# Tuning a minibinder against a C1q domain-containing protein

The starting design is a 67-residue minibinder that lays two helices across the strands and loops of its target, a C1q domain-containing protein from Alphaproteobacteria.

Target sequence: MVDRIIAGTINSDGSVKYGSGFSVSRPSEGHFMISFRPAFSQINGASATEIYDGDTRDNAVIISLSSTDLYVKVGDSHGDAKNRDFTFIASGIGEVTAAKSS

Starting design: QDKEEMRADAIAAAGRDMAHMYEDFLRQQRKKGNPEPSEEALAKMMKILENFFEDFLRQLLEELAQQ

Predicted starting complex, target first:
């Protein structure tokens, strides 16, 4: 077993700005599904942070996390889901598949 | 846990994710002054949930086919 980190930066349109080892879908406004490719053998934890130059109350929250998926909701200061950039990092146990970090 | 428990957990998680998407849609509608969403808004939201679940099922079936 090998420690594994998957990190990425996701554009508001759902495209990947930085990172590899996952795919992204956006089922609806501000709802992002990160699918780990391959899945972790064991997921330990993750964090997500909104990239936004406005109000600090605007935030990205993790709705659910599993060895296969990370569901992030990105929102505004009124609690409405909005398409905005965000970054994430997930850590666990699994196969080493990511490119070397830069 | 065996693979059957993992699949059951995945199905349950997909259900909770869909429920959250729908609850969030309803909250957004209420904030816009639509406590009863329009037929068009509901149809769009139902299509979103349908597409999400179809994608989930496709991924699950692909995993089973690799066993």
């Amino acid at each position: 077993m090998v420690d594994r980190i998957i990190a990425g930066t996701i554009n508001s349109d759902g495209s990947v700005k930085y990172g590899s080892g996952f795919s992204v879908s956006r089922p609806s406004e501000g709802h992002f599904m990160i699918s780990f490719r391959p899945a972790f053998s064991q997921i330990n934890g993750a964090s997500a942070t909104e990239i936004y130059d406005g109000d600090t109350r605007d935030n990205a929250v993790i709705i659910s996390l599993s060895s296969t998926d990370l569901y992030v909701k990105v929102g505004d200061s009124h609690g409405d889901a909005k398409n905005r950039d965000f970054t994430f990092i997930a850590s666990g146990i699994g196969e080493v598949t990511a490119a070397k970090s830069s | 846990q065996d693979k059957e428990e993992m699949r059951a957990d995945a199905i349950a998680a997909a259900g909770r994710d869909m429920a959250h998407m729908y609850e969030d849609f309803l909250r957004q509608q209420r904030k816009k002054g639509n406590p009863e969403p329009s037929e068009e808004a509901l149809a769009k939201m139902m299509k979103i949930l349908e597409n999400f679940f179809e994608d989930f099922l496709r991924q699950l079936l692909e995993e089973l086919a690799q066993q």

The binder's first helix runs past target Ser64, Tyr71, His31 and Lys73 toward Asp80, while the second rests against target Pro27 and Met33. All structures and binding effects here come from computation, not measurement. Each trial is compared with the reference, the best design up to that point.

## Both helices and the target's strands

Trial 1 puts threonine in place of Asp24 and phenylalanine in place of Ile48. The aspartate hydrogen-bonds to target His31 and forms a salt bridge with Lys73; the isoleucine touches target Pro27 and Ser28. If the binder undergoes both mutations, its complex is predicted to form far less readily. No reliable pose emerges. Lost polar contacts or crowding by the ring could be responsible.

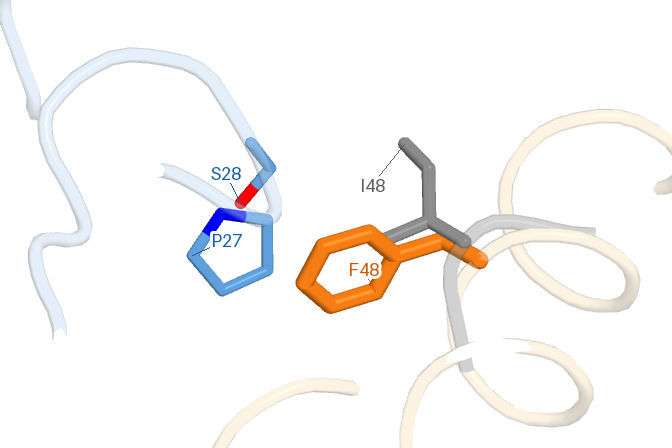
Phenylalanine in place of Ile48, overlaid on the reference pose, with the old side chain gray, the new one orange, and target Pro27 and Ser28 blue. In every panel, a dashed line is a polar contact in that particular model; only those that persist from model to model count as bonds in the text.

Trial 2 puts aspartate in place of His20 and serine in place of Gln59. The histidine lies against target Ile63 and Tyr71 and hydrogen-bonds to Lys73; the glutamine grazes target Arg37. When it comes to this pair, predicted binding gets much better. Asp20 still touches target Ile63 and forms a salt bridge with Lys73, while Ser59 hydrogen-bonds to target Arg37. Binder Phe52 also reaches target Tyr71. Shorter side chains may let the helices settle better, though neither mutation can be credited alone. This variant becomes the reference.

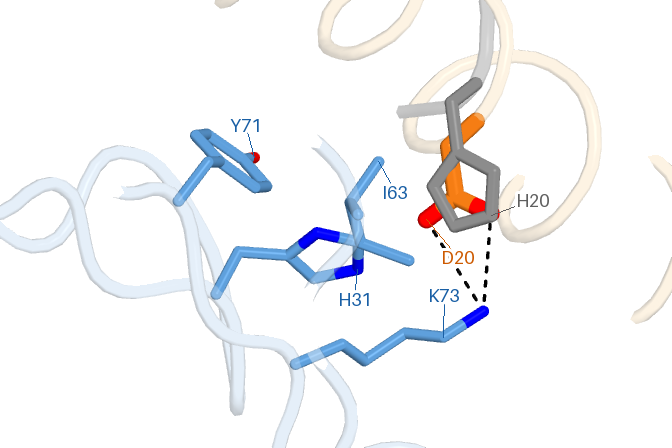
Aspartate in place of His20, with target His31, Ile63, Tyr71 and Lys73.

## Around target Ala39 and Ser64

Trial 3 puts glycine in place of Ala13, which brushes target Ser64 and Ser66, and isoleucine in place of Glu63, which rests on target Pro38 and Ala39 and hydrogen-bonds to the latter's backbone. What these mutations produce is much weaker predicted binding. The binder's placement is uncertain, and this trial cannot separate the two effects.

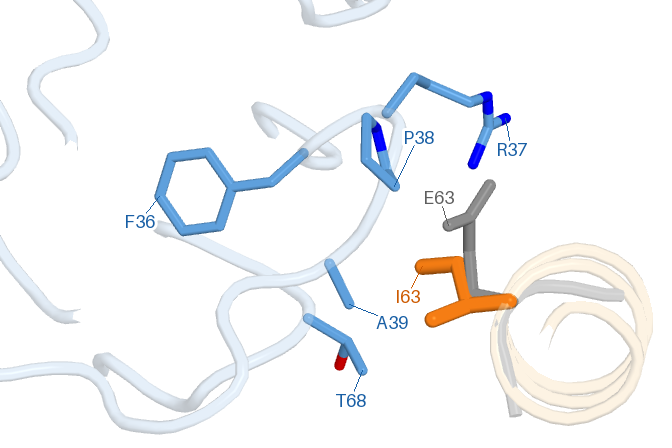
Isoleucine in place of Glu63, overlaid on the reference pose near target Pro38 and Ala39.

Trial 4 tests isoleucine in place of Glu63 alone, at the same target loop. Predicted affinity is greatly diminished, again without a dependable pose. This mutation therefore suffices for a large loss, probably because a hydrocarbon side chain cannot hydrogen-bond to the backbone of target Ala39.

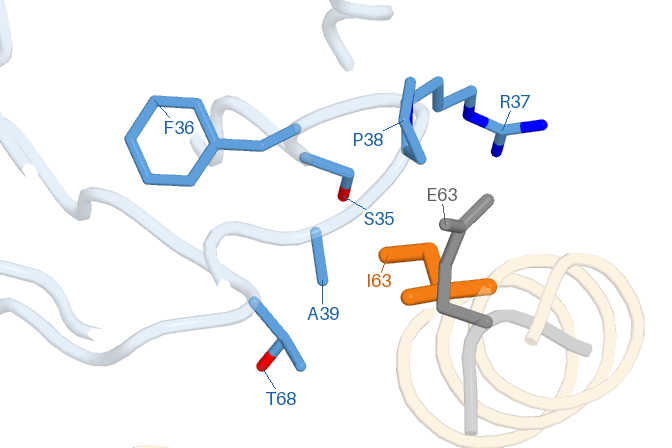
Isoleucine in place of Glu63, with target Arg37, Pro38, Ala39 and Thr68.

Trial 5 pairs glycine in place of Ala13, beside target Ser64 and Ser66, with glutamate in place of Asp55, which has no stable target contact. If the binder takes both, the complex is expected to form more readily. The backbone of Gly13 hydrogen-bonds to target Ser64, while Glu55 finds no lasting partner. Removing a methyl group may allow a closer approach, or glutamate may help by favoring a helix. Both are carried forward.

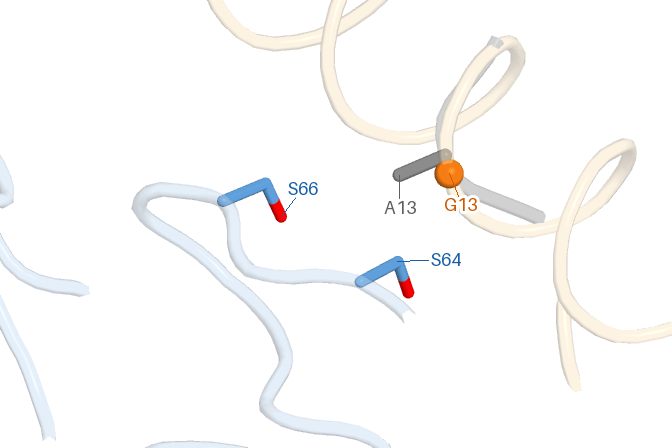
Glycine in place of Ala13, with target Ser64 and Ser66.

## Along the first helix

Trial 6 puts methionine in place of Asp20, which contacts target Ile63 and Lys73, and serine in place of Met21, which covers target Pro27, His31 and Tyr71. With this pair, modelled binding gets much worse. The binder cannot be placed reliably. Extra bulk at position 20 and lost nonpolar surface at 21 are both plausible causes.

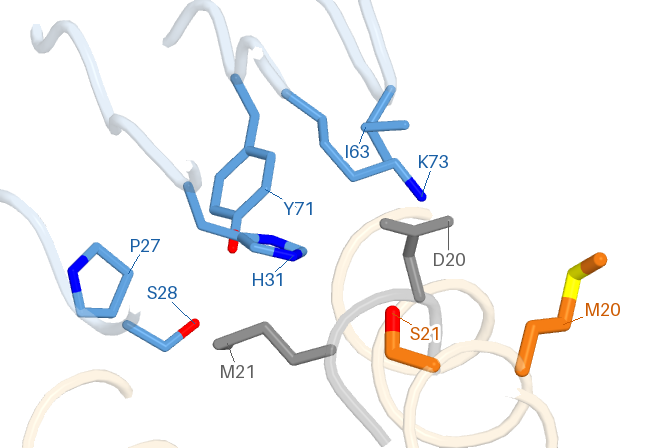
Methionine in place of Asp20 and serine in place of Met21, overlaid on the reference pose near target Pro27, Ile63, Tyr71 and Lys73.

Trial 7 puts isoleucine in place of Met21, on the same patch, and asparagine in place of Glu63, at target Pro38 and Ala39. What this produces is weaker predicted binding. Ile21 trades target Tyr71 for Ser28, Asn63 only skims the target, and binder Leu60 leaves target Thr68. Asparagine may be too short to keep the backbone hydrogen bond, and new polar contacts elsewhere apparently do not compensate.

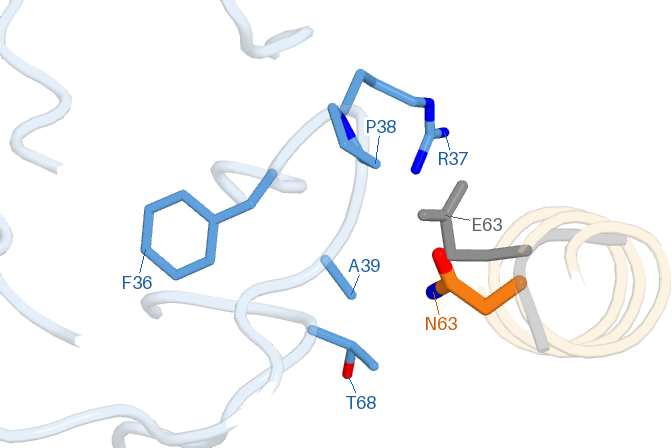
Asparagine in place of Glu63, with target Phe36, Pro38, Ala39 and Thr68.

Trial 8 puts isoleucine in place of Lys3, which has no regular target partner, and threonine in place of Asp24, which hydrogen-bonds to target His31. Computed affinity falls far below the reference, and no trustworthy pose results. The threonine, shared with trial 1, is a suspect, but neither trial isolates it.

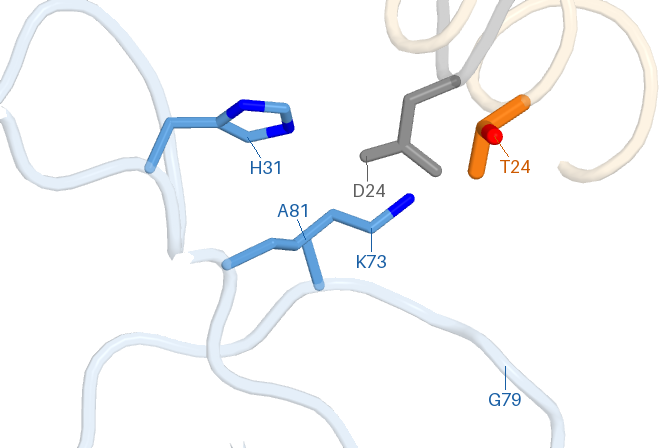
Threonine in place of Asp24, overlaid on the reference pose near target His31 and Lys73.

Trial 9 puts glutamine in place of Ala10, which lightly touches target Ser66, Thr68 and Asp69. If the binder undergoes this mutation, the complex is predicted to form far less readily. Gln10 hydrogen-bonds to target Thr68, but binder Leu60 loses that residue and binder Glu63 loses its bond to target Ala39. The longer side chain seems to gain its contact by displacing the second helix.

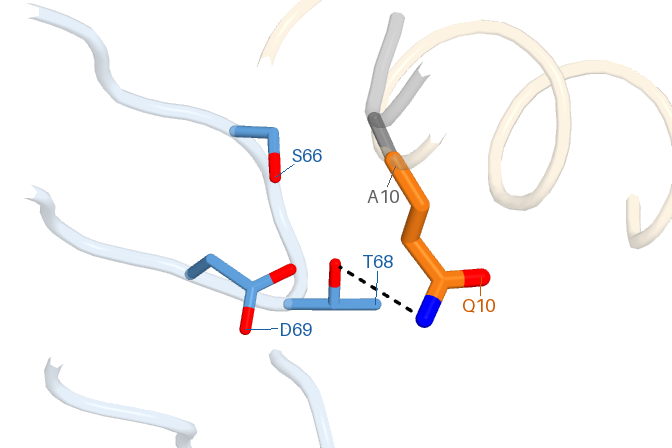
Glutamine in place of Ala10, with target Ser66, Thr68 and Asp69.

## The patch around target Pro27 and Tyr71

Trial 10 puts phenylalanine in place of Asp17 and valine in place of Met21. Both old residues touch target Tyr71; the aspartate also hydrogen-bonds to target Ser64, and the methionine meets target Pro27 and His31. Here, predicted binding stays about where it was. Phe17 spreads over target Pro27, His31, Phe32, Ile63 and Tyr71, while Val21 touches target Ser28 and His31. The ring may make up for contacts given up at both positions. The reference is unchanged.

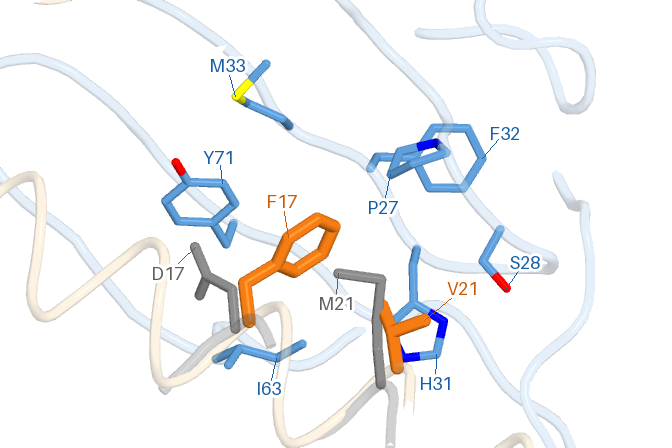
Phenylalanine in place of Asp17 and valine in place of Met21, with target Pro27, His31, Ile63 and Tyr71.

Trial 11 puts leucine in place of Lys3, which lacks a lasting contact, and isoleucine in place of Met21, over target Pro27, His31 and Tyr71. The pair produces much weaker computed binding, with no convincing pose. As in trial 7, branched isoleucine may fit less well than flexible methionine, though position 3 could also contribute.

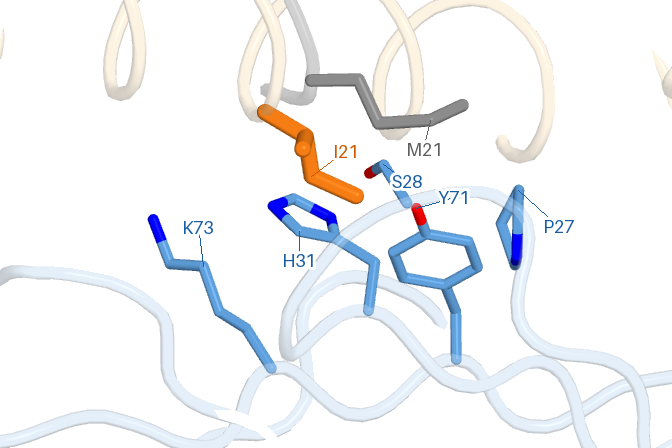
Isoleucine in place of Met21, overlaid on the reference pose near target Pro27, His31 and Tyr71.

Trial 12 puts methionine in place of Phe52, which sits against target Pro27, Met33 and Tyr71. Predicted affinity is sharply diminished, and the pose becomes uncertain. Methionine is also nonpolar, so this patch probably needs the ring's broad, rigid shape.

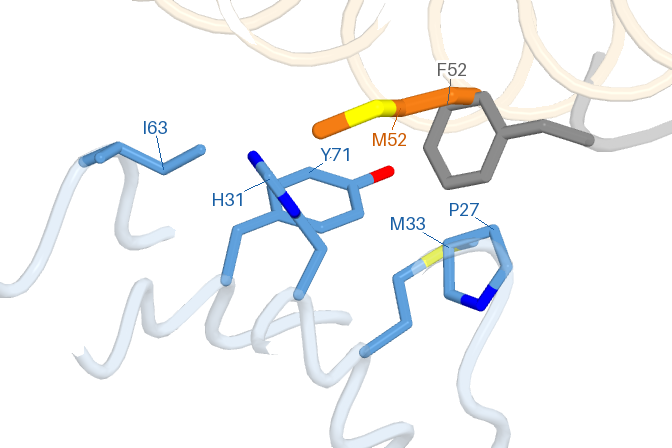
Methionine in place of Phe52, with target Pro27, Met33 and Tyr71.

## The binder's ends and connecting loop

Trial 13 puts alanine in place of Lys3 and glycine in place of Glu36, a loop residue. Neither old residue consistently touches the target. If the binder takes both mutations, the complex is expected to form far less readily. No pose is well supported, and the contacts do not explain the loss.

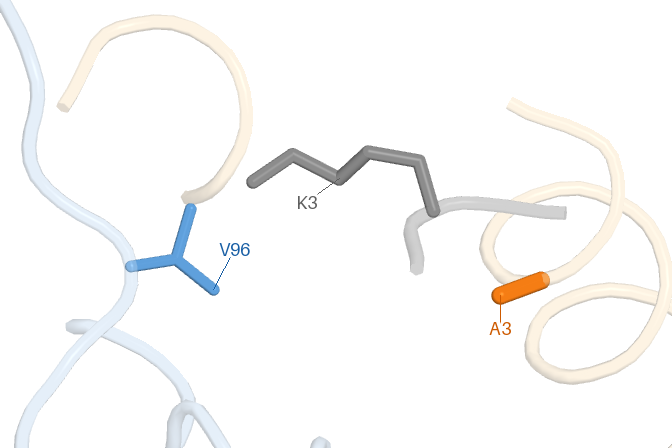
Alanine in place of Lys3, overlaid on the reference pose, with target Val96.

Trial 14 puts lysine in place of Gln1, which hydrogen-bonds to target Ser67, and methionine in place of Leu64, which leans on target Thr68. When it comes to these mutations, predicted binding gets much worse. Neither new residue holds a contact, and binder Leu60 also leaves target Thr68. Releasing this target loop seems to outweigh polar contacts gained elsewhere.

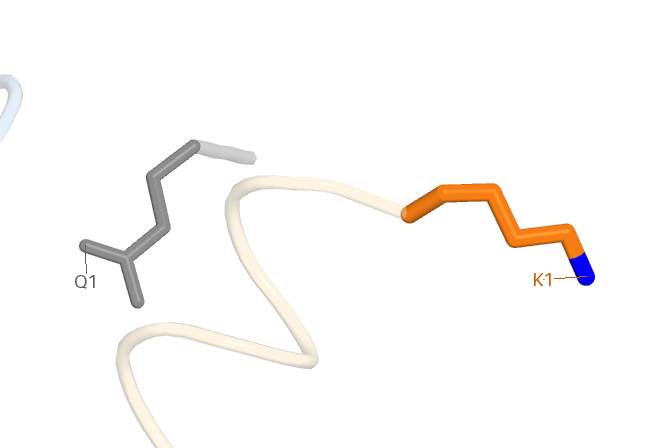
Lysine in place of Gln1, with the reference binder overlaid on the new pose and no target residue near enough to draw.

Trial 15 puts asparagine in place of Ala10, near target Ser66, Thr68 and Asp69, and phenylalanine in place of Glu63, the partner of target Pro38 and Ala39. What they produce is far weaker modelled binding. Asn10 hydrogen-bonds to target Ser66, and Phe63 lies against target Ala39 and Thr68 without the backbone bond. Binder Ser59 and Leu60 lose their holds on target Arg37 and Thr68. Either mutation could be unseating the second helix.

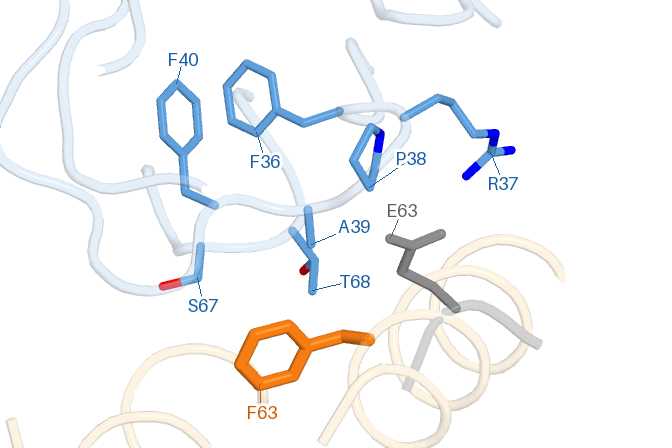
Phenylalanine in place of Glu63, with target Arg37, Pro38, Ala39 and Thr68.

## From target Lys73 to Asp80

Trial 16 puts serine in place of Asp20, which touches target Ile63 and forms a salt bridge with Lys73. Predicted affinity is improved over the reference. Ser20 keeps only the contact with target Ile63, and binder Gly13 loses its bond to target Ser64. The contacts do not explain the gain, but small size may matter more here than charge. The serine is carried forward.

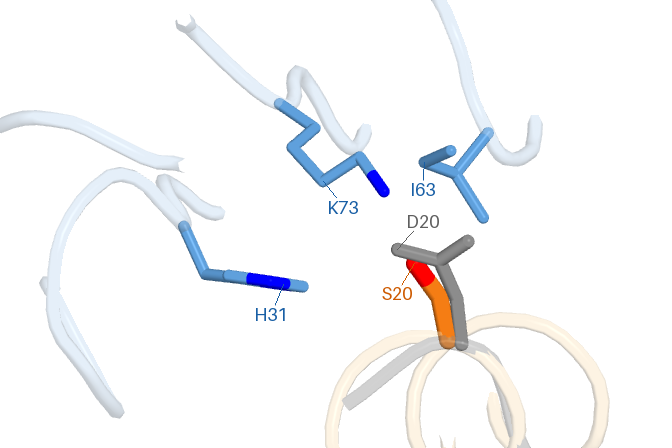
Serine in place of Asp20, with target His31, Ile63 and Lys73.

Trial 17 puts threonine in place of Arg27 and leucine in place of Gln67. The arginine hydrogen-bonds to the backbone of target His78 and forms a salt bridge with Asp80; the glutamine grazes target Pro38 and Ala39. If the binder undergoes both, the complex is predicted to form far less readily. Its placement is unresolved. Losing arginine's reach and charge is the likelier cause, though it is not tested alone.

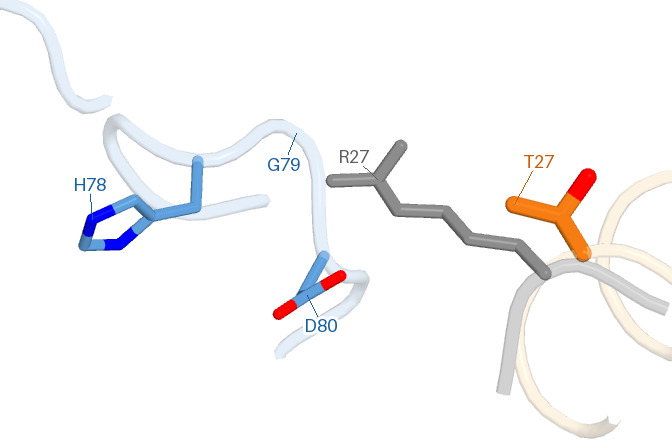
Threonine in place of Arg27, overlaid on the reference pose near target His78, Gly79 and Asp80.

## The whole interface

The best design is that of trial 16, predicted to bind far better than the start and with a confidently modelled interface. It differs from the start by Gly13, Ser20, Glu55 and Ser59.

Final design: QDKEEMRADAIAGAGRDMASMYEDFLRQQRKKGNPEPSEEALAKMMKILENFFEEFLRSLLEELAQQ

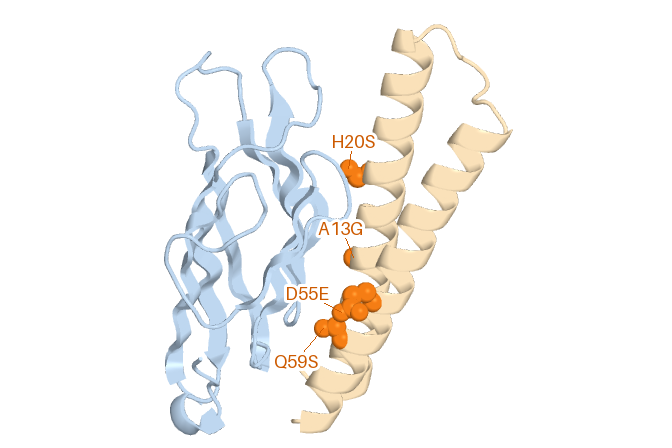
The final complex, with the target pale blue, the binder pale orange and side chains that differ from the start as orange spheres.

The predictions favor a nonpolar center, with an aromatic ring at binder position 52 against target Pro27, Met33 and Tyr71. They also favor methionine at 21, although valine is tolerated alongside phenylalanine at 17. Around this center they favor polar anchors, most clearly binder Glu63 at the backbone of target Ala39. Paired mutations give more tentative support to Asp24 at target His31 and Lys73, Arg27 at target His78 and Asp80, and Ser59 at target Arg37.

Along the first helix, the predictions favor small residues: alanine at 10, serine at 20 and possibly glycine at 13. They disfavor larger side chains at 10, nonpolar ones at 63, and mutations that pull binder Gln1, Leu60 or Leu64 off target Ser67 and Thr68. Binder Lys3 also deserves caution: it has no stable contact, yet every pair of mutations that replaces it is predicted to bind far worse.